# Design review: a minibinder against a pentapeptide repeat protein

The target was a pentapeptide repeat-containing protein from Planktomarina.

Target sequence: MTEPEEKNPWLRLARLSEDHEENKQLWNGYQKYLLRPNEEDYQRQMENPKFEEIEELSDTTIHAIQTKIQDRPTELDPFDEINMAADIQEIKMPLNLEGFYFAFPVWLTGLRFTASLNLNYAQFSHGALFTGCVFEKRLLARESNFGGDANFVDCKFNEGSS

Starting binder sequence: MTLEEVEALIARLKERFDELFKRAKAAGRITDASFRKALAVVRKIEAAKAERRRLKRELGIPLTEDDN

Modelled complex:
């Protein structure tokens, strides 16, 4: 499985196993780990119960994650790298991000999602820009929290998205 | 503003957004400050598009997909 989006380290982390709860726990814990050096923002986000309840990862688990995503130290949003660093223009596999916590700004521009994208109950602590995205299948975002800064300018929704 | 002026404004704002995105990509990171600048530009695009829709309706010009 050498699909272009499968080479992206953050998409690999988001889809690490067939167990969504495991993927969510690893993603959220890694977000908390990455945010820890920013003590001011970390403490602000701790005021959100959804961030506070994220279980911290062991050192062993963090090292395993870094190995699997071919670790590049980054100060910023892991999901943001999908768009900016990897030259991905299409994501062809269903992407289940239900309950995922994004501790950093999410800036997606011009991506085409040819399969479903599930953002139900996701938390975007610094907001999200989906400028110019195309959602060919369902986009689910029930009870997602965008911190009031979600923006879908120039998006196209080609099926019953909600 | 006239319809022509609103169209020019939208084009300039989209160019500004592209510049901000390219700058962030070249820097290899997204700071909160750079994201906030991009968000502010996008909100201005939304407002300008809303004004364009209002003008087209007043002038009897049919809306296109880009107007939404």
């Amino acid at each position: 499985m050498t699909e272009p989006e499968e080479k992206n380290p953050w998409l690999r982390l988001a889809r690490l196993s067939e167990d969504h709860e495991e993927n969510k726990q690893l993603w959220n814990g890694y977000q908390k780990y990455l945010l820890r050096p920013n003590e001011e923002d970390y403490q602000r986000q701790m005021e959100n119960p959804k961030f506070e309840e994220i279980e911290e990862l062991s050192d062993t688990t963090i090292h395993a994650i870094q190995t699997k995503i071919q670790d590049r130290p980054t100060e910023l949003d892991p999901f943001d790298e999908i768009n900016m660093a990897a030259d991905i223009q299409e994501i062809k596999m269903p992407l289940n991000l239900e309950g995922f916590y994004f501790a950093f700004p999410v800036w997606l521009t011009g991506l085409r999602f040819t399969a479903s994208l599930n953002l139900n109950y996701a938390q975007f602590s610094h907001g999200a820009l989906f400028t110019g995205c195309v959602f060919e299948k369902r986009l689910l975002a029930r009870e997602s929290n965008f911190g009031g800064d979600a923006n879908f300018v120039d998006c196209k929704f080609n099926e019953g998205s909600s | 503003m006239t319809l022509e002026e609103v169209e020019a404004l939208i084009a300039r704002l989209k160019e500004r957004f592209d510049e901000l995105f390219k700058r962030a990509k070249a820097a290899g990171r997204i700071t909160d400050a750079s994201f906030r600048k991009a968000l502010a530009v996008v909100r201005k695009i939304e407002a300008a598009k809303a004004e364009r829709r209002r003008l087209k309706r007043e002038l009897g010009i049919p809306l296109t997909e880009d107007d939404n």

Every structure and every verdict on binding came from prediction, not measurement.

## 1. K14→P/I30→L/A38→R/E46→R

Here K14→P/I30→L/A38→R/E46→R sharply lowered predicted binding, so the starting design remained the template. Binder K14 had formed a salt bridge with target D154, and E46 a hydrogen bond with target N151, while I30 and A38 had lain against target W107. The variant could not be placed reliably. A proline within helix 1 or an arginine crowding W107 could have been responsible, but neither was tested alone.

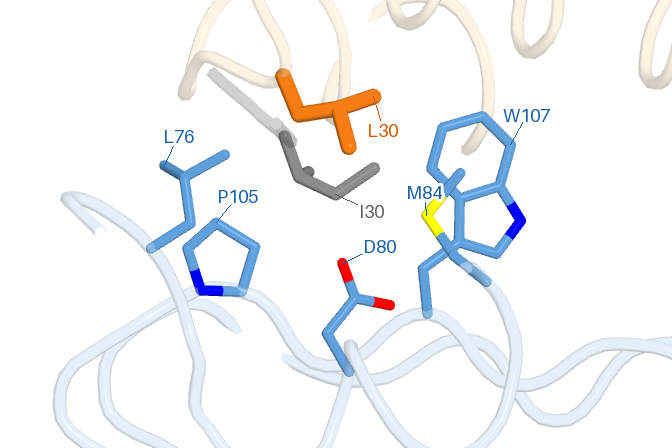
I30→L overlaid on the template's pose, with the old side chain gray, the new one orange, and target residues including D80, M84 and W107 blue. Dashes in these pictures mark polar contacts in a single prediction; the text goes by what most predictions agree on, which may be fewer bonds.

## 2. I30→V

Predicted affinity after I30→V stood about level with that of the template, which was retained. The shorter loop residue still met target M84 and W107, and exchanged packing against target D80 for a backbone hydrogen bond. The extra carbon of isoleucine appeared dispensable.

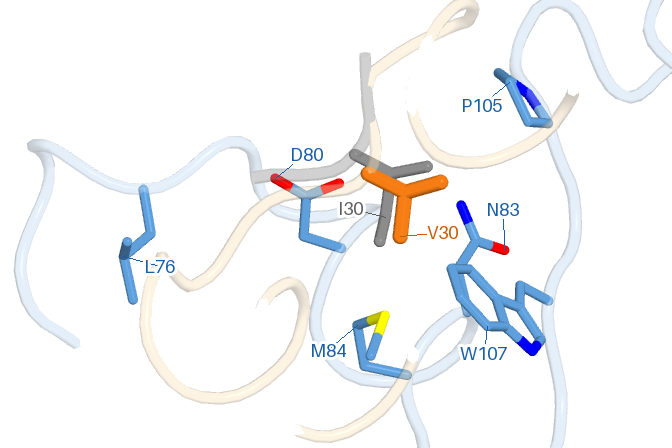
I30→V beside target D80, M84 and W107.

## 3. R43→H

R43→H was roughly binding-neutral in the prediction and was not adopted. On binder helix 2, the arginine's salt bridge with target D149 gave way to a hydrogen bond and packing with the same aspartate. A full positive charge did not seem necessary there.

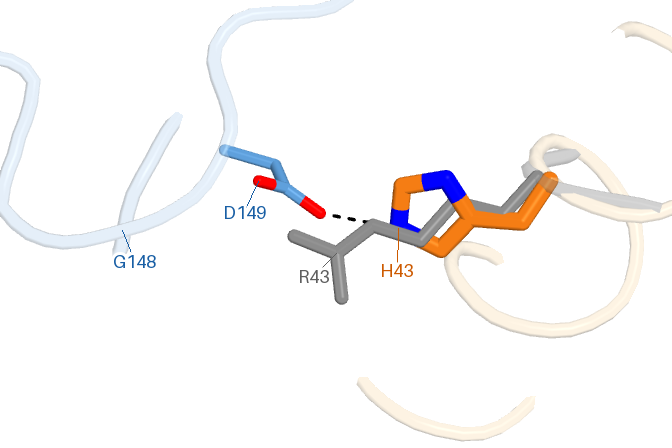
R43→H beside target G148 and D149.

## 4. I45→T

Here I45→T lowered computed binding, and the template kept I45. This helix 2 residue had only grazed target V153, yet with threonine the binder had no dependable placement. So light a contact did not explain the loss, although a more polar side chain with less preference for helices may have unsettled the binder itself.

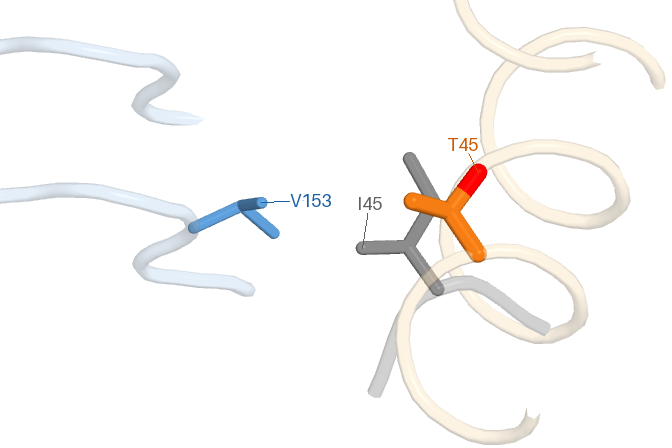
I45→T next to target V153.

## 5. A24→P/K25→G/L39→Y/I45→V

Modelled affinity after A24→P/K25→G/L39→Y/I45→V fell far below that of the template, and the set was discarded. The original residues had touched target W107, M84, D149 and, faintly, V153, respectively; the new contacts were uncertain. Adjacent proline and glycine plausibly disrupted helix 1, though their effect could not be separated from the helix 2 replacements.

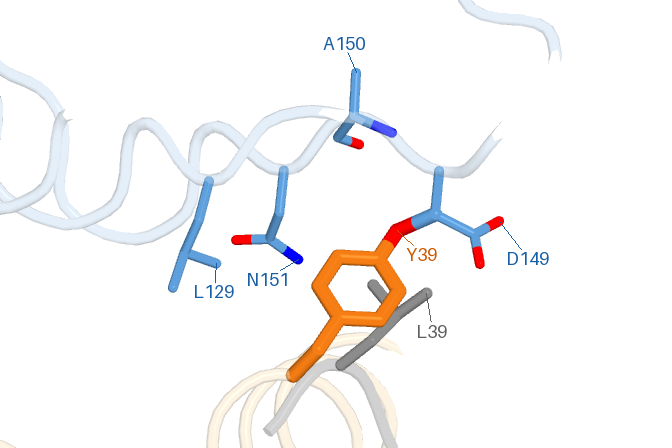
L39→Y among target L129, D149, A150 and N151.

## 6. F17→W

F17→W was a predicted loss for binding and was not carried forward. The phenylalanine on binder helix 1 had rested against W107 and T131 on the target's strands. With tryptophan, no convincing bound arrangement emerged, suggesting that the larger ring did not fit the available space.

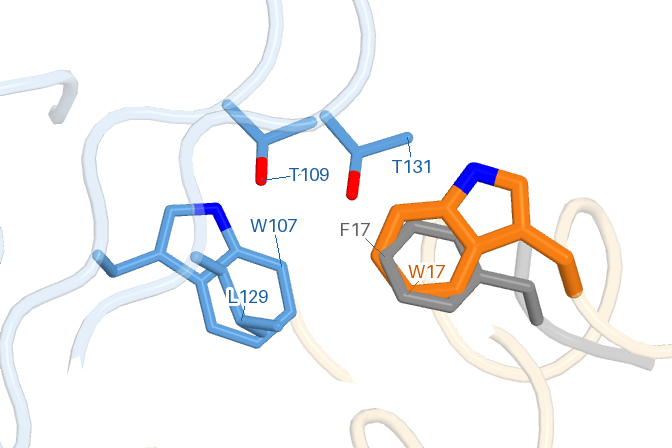
F17→W near target W107, T109, L129 and T131.

## 7. R29→K

Here R29→K kept expected binding about steady, and the template stayed unchanged. In the binder's loop, arginine had brushed target L76, whereas lysine brushed target D80. Keeping the charge at such a peripheral position probably left little to gain or lose.

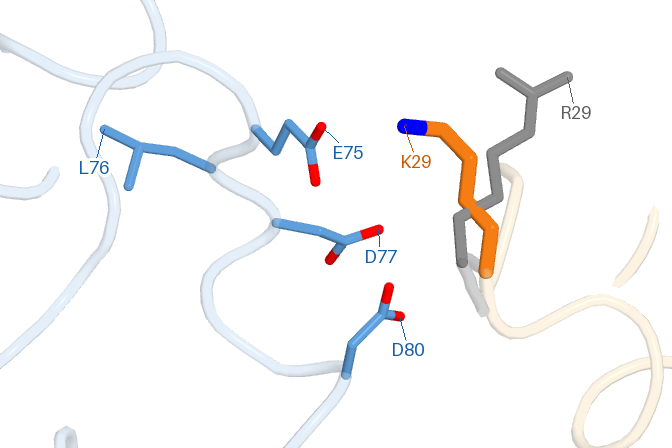
R29→K with target E75, L76, D77 and D80.

## 8. F17→W/R29→A/A38→R/L39→V

Computed affinity after F17→W/R29→A/A38→R/L39→V stood far below the template's, and none was kept. Binder F17 and A38 had both contacted target W107, with L39 against target D149 and R29 just reaching target L76. The variant's position was unresolved. The loss exceeded that from F17→W alone, perhaps because arginine added further bulk near W107.

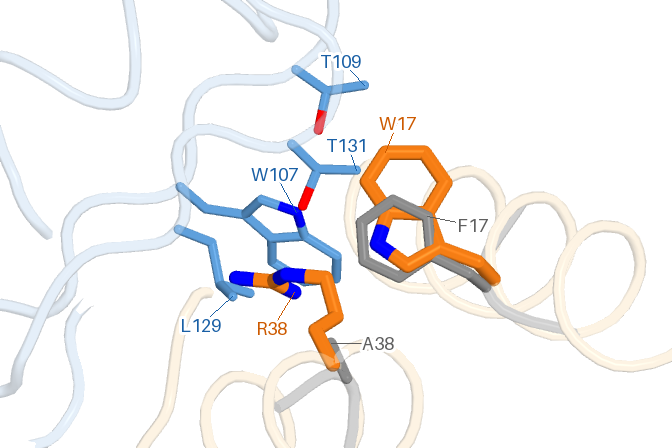
F17→W/A38→R superimposed on the template's pose, with target W107, T109, L129 and T131.

## 9. K25→Y

K25→Y was a loss for modelled binding, so lysine stayed. From binder helix 1, it had leaned against target M84; tyrosine gave up that contact and only skimmed target N83. The flexible hydrocarbon stem of lysine probably followed the methionine's surface better than a rigid ring could.

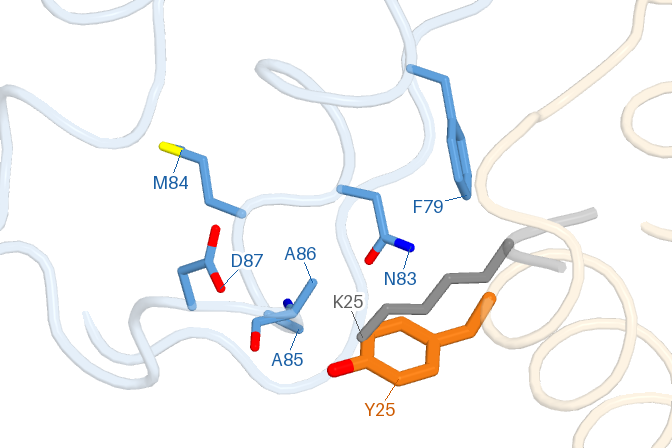
K25→Y beside target N83, M84 and their neighbors.

## 10. F35→D

Here F35→D greatly reduced predicted binding and was rejected. The phenylalanine on binder helix 2 had nestled among target P105, W107, G127, A128 and L129. Aspartate yielded no trustworthy complex. It likely both removed broad hydrophobic packing and put a charge where shedding water would be costly.

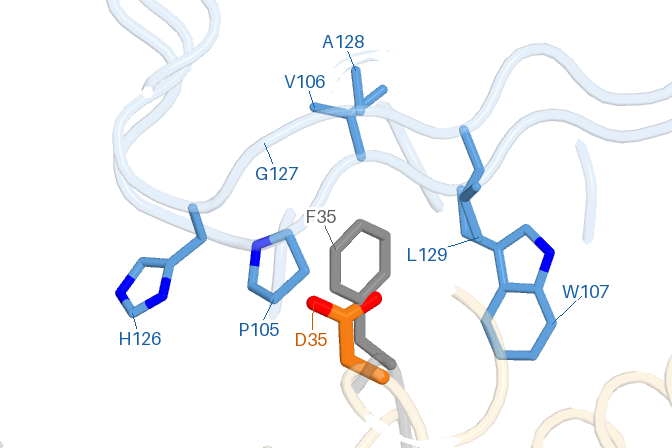
F35→D overlaid on the template's pose, near target P105, W107, G127, A128 and L129.

## 11. F17→R/K25→F/F35→A/R36→H

Expected affinity after F17→R/K25→F/F35→A/R36→H lay far below that of the template, which was retained. Binder F17 and F35 had flanked target W107, K25 had met target M84, and R36 had bonded with target D149 and the H126 backbone. No reliable new contacts could be assigned. Losing both rings around W107 was a plausible cause, though it was not isolated.

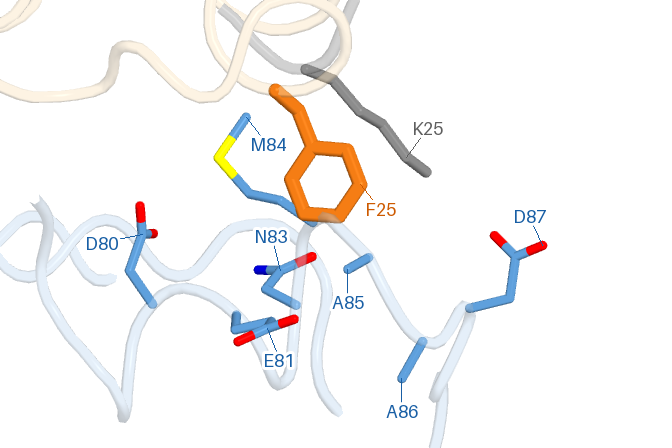
K25→F laid onto the template's pose, near target D80, N83 and M84.

## 12. F17→R/L20→I/I30→F/R43→I

F17→R/L20→I/I30→F/R43→I was a large predicted loss for binding and was dropped. Binder F17, I30 and, marginally, L20 had bordered target W107, while R43 had paired with target D149. The variant found no clear seat on the target. Charge at position 17 or bulk at 30 may have spoiled the nonpolar cluster, but no single replacement could be blamed.

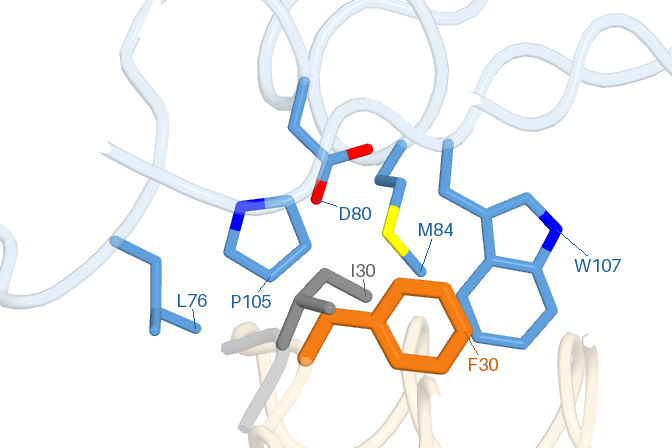
I30→F superimposed on the template's pose, with target L76, D80, M84, P105 and W107.

## 13. L39→I

Here L39→I left computed binding essentially steady, and the template kept leucine. Isoleucine preserved the contact from binder helix 2 to target D149 and also reached target L129. The added hydrophobic contact brought no evident benefit, suggesting that either isomer fitted adequately.

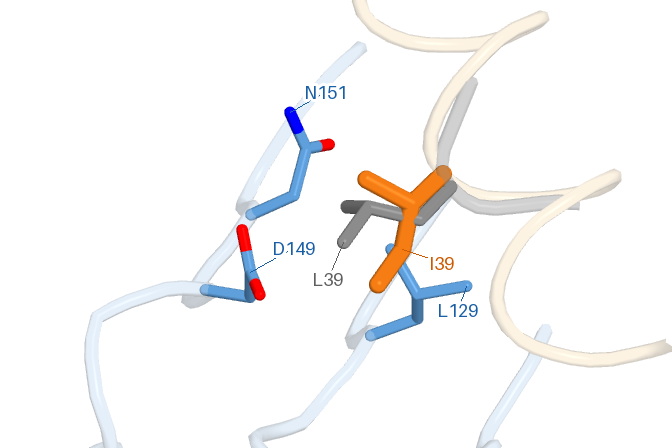
L39→I beside target L129, D149 and N151.

## 14. R36→F/L39→A/V42→I/K49→L

Predicted affinity after R36→F/L39→A/V42→I/K49→L dropped far below the template's, and the variant was set aside. Binder R36 and K49 had formed salt bridges with target D149 and D154. Between them, L39 had touched target D149, and V42 target L129, N151 and V153. The new binding geometry was uncertain. Removing these charge pairs while reshaping the packing may have dislodged helix 2.

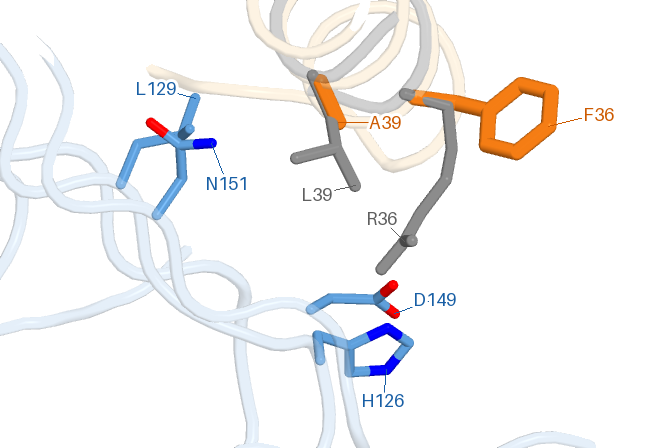
R36→F/L39→A overlaid on the template's pose, with target H126, L129, D149 and N151.

## 15. F17→L

F17→L was a gain for predicted binding, and this variant became the template. Leucine stayed against target W107 but no longer reached target T131. Elsewhere, binder K14 added packing against target D154, binder A24 lost its contact with W107, and binder E46 lost its hydrogen bond to target N151 and its packing with V153. These changes did not readily explain the gain. Given the loss with tryptophan, a smaller nonpolar side chain may simply have fitted better.

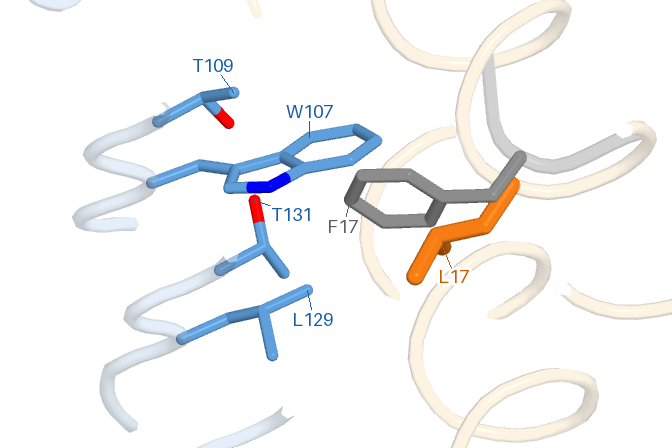
F17→L near target W107, T109, L129 and T131.

## 16. L20→I/D32→I/V42→A/R43→K

Here L20→I/D32→I/V42→A/R43→K raised modelled binding, and all four entered the template. Binder I20 settled against target W107, which leucine had only grazed, and I32 traded the aspartate's hydrogen bond for packing against target H126. Binder A42 still met target N151 but no longer L129 or V153. Binder K43 formed a salt bridge with target D149, whereas R43 had by then lacked a stable contact.

Packing was lost between binder K14 and target D154, and between binder I30 and target M84. Better nonpolar coverage of the target's rings may have outweighed this, but the credit belonged to the whole set.

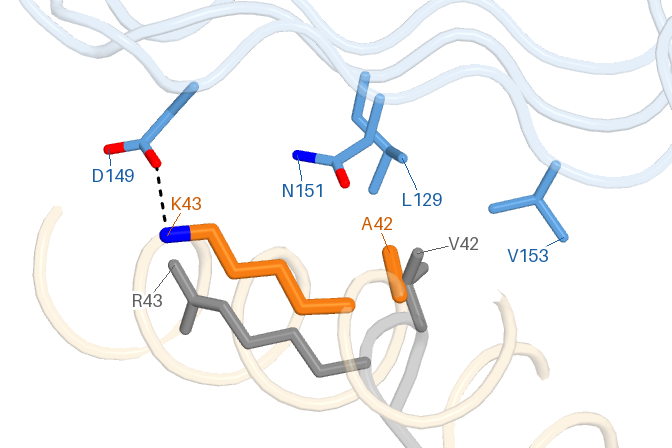
V42→A/R43→K with target L129, D149, N151 and V153.

## 17. A42→T

Computed affinity after A42→T stood below that of the template, so alanine stayed. Threonine kept the contact with target N151 and reached target L129 and V153, as valine once had. The wider contact did not explain the decline. Branching close to the backbone may have suited helix 2 poorly, or the hydroxyl may have been costly to bury.

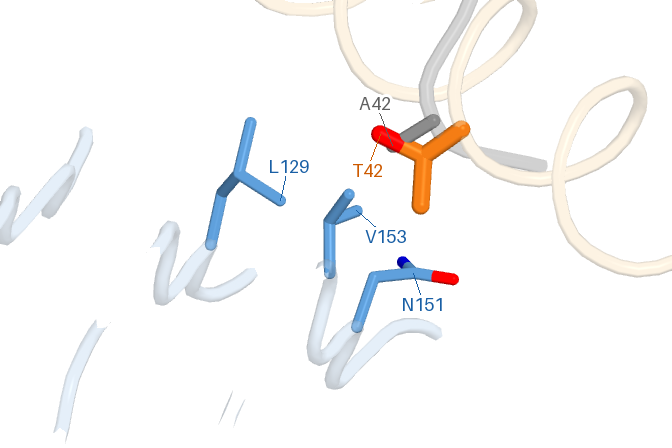
A42→T beside target L129, N151 and V153.

## 18. E46→N

E46→N was a predicted gain for binding and was adopted. In the template, the glutamate on helix 2 had made only glancing contact with target F152 and V153. Asparagine formed a hydrogen bond to the F152 backbone. Its short, neutral amide, able to donate as well as accept hydrogen bonds, probably matched that strand better than a carboxylate.

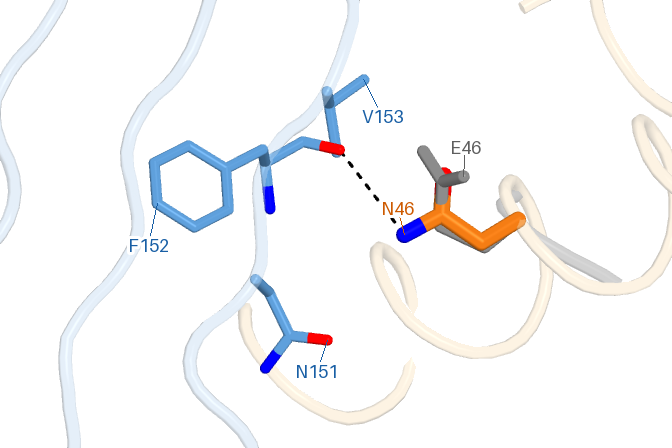
E46→N with target N151, F152 and V153.

## The best design and what the predictions favored

The best design carried F17→L/L20→I/D32→I/V42→A/R43→K/E46→N. Its predicted binding was far better than that of the starting design, and its interface was modelled with confidence.

Final binder sequence: MTLEEVEALIARLKERLDEIFKRAKAAGRITIASFRKALAVAKKINAAKAERRRLKRELGIPLTEDDN

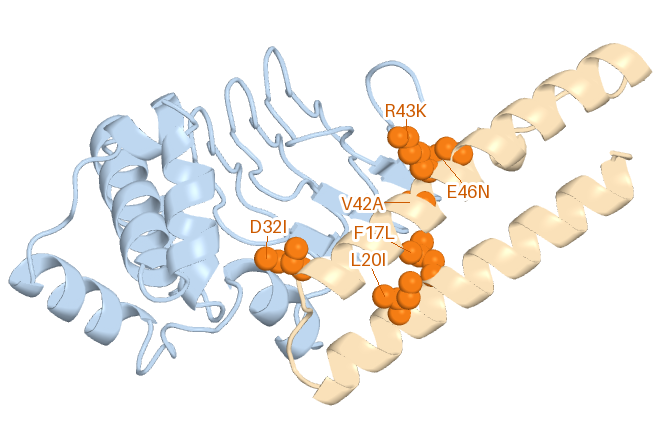
The final complex, with the target pale blue, the binder pale orange, and side chains that differed from the start as orange spheres.

The predictions favored a nonpolar cluster around target W107, supplied by binder L17, I20, F21, I30, F35 and A38. Binder F35 also covered target P105, V106 and G127 through L129, while F21, never varied, extended to target N83, M84 and T109. Position 17 did best with leucine, and position 30 accepted isoleucine or valine. At the margins, binder K25 lay against target M84 and I32 against target H126.

Along helix 2, the preferred residues were leucine or isoleucine at 39, a small alanine at 42 facing target N151, isoleucine at 45 against target V153, and asparagine at 46 for the target F152 backbone. Binder K14 and K49 supplied positive charge to target D154. Salt bridges to target D149 seemed less essential, since histidine was tolerated at binder position 43 and none appeared among the final contacts. The benefits of binder I20, I32 and K43 were never isolated.

The predictions argued against aspartate at binder position 35, tryptophan at 17, tyrosine at 25, and threonine at 42 or 45. Helix prolines, arginines facing target W107 and the joint removal of binder R36 and K49 also looked best avoided, although that evidence came only from combined replacements.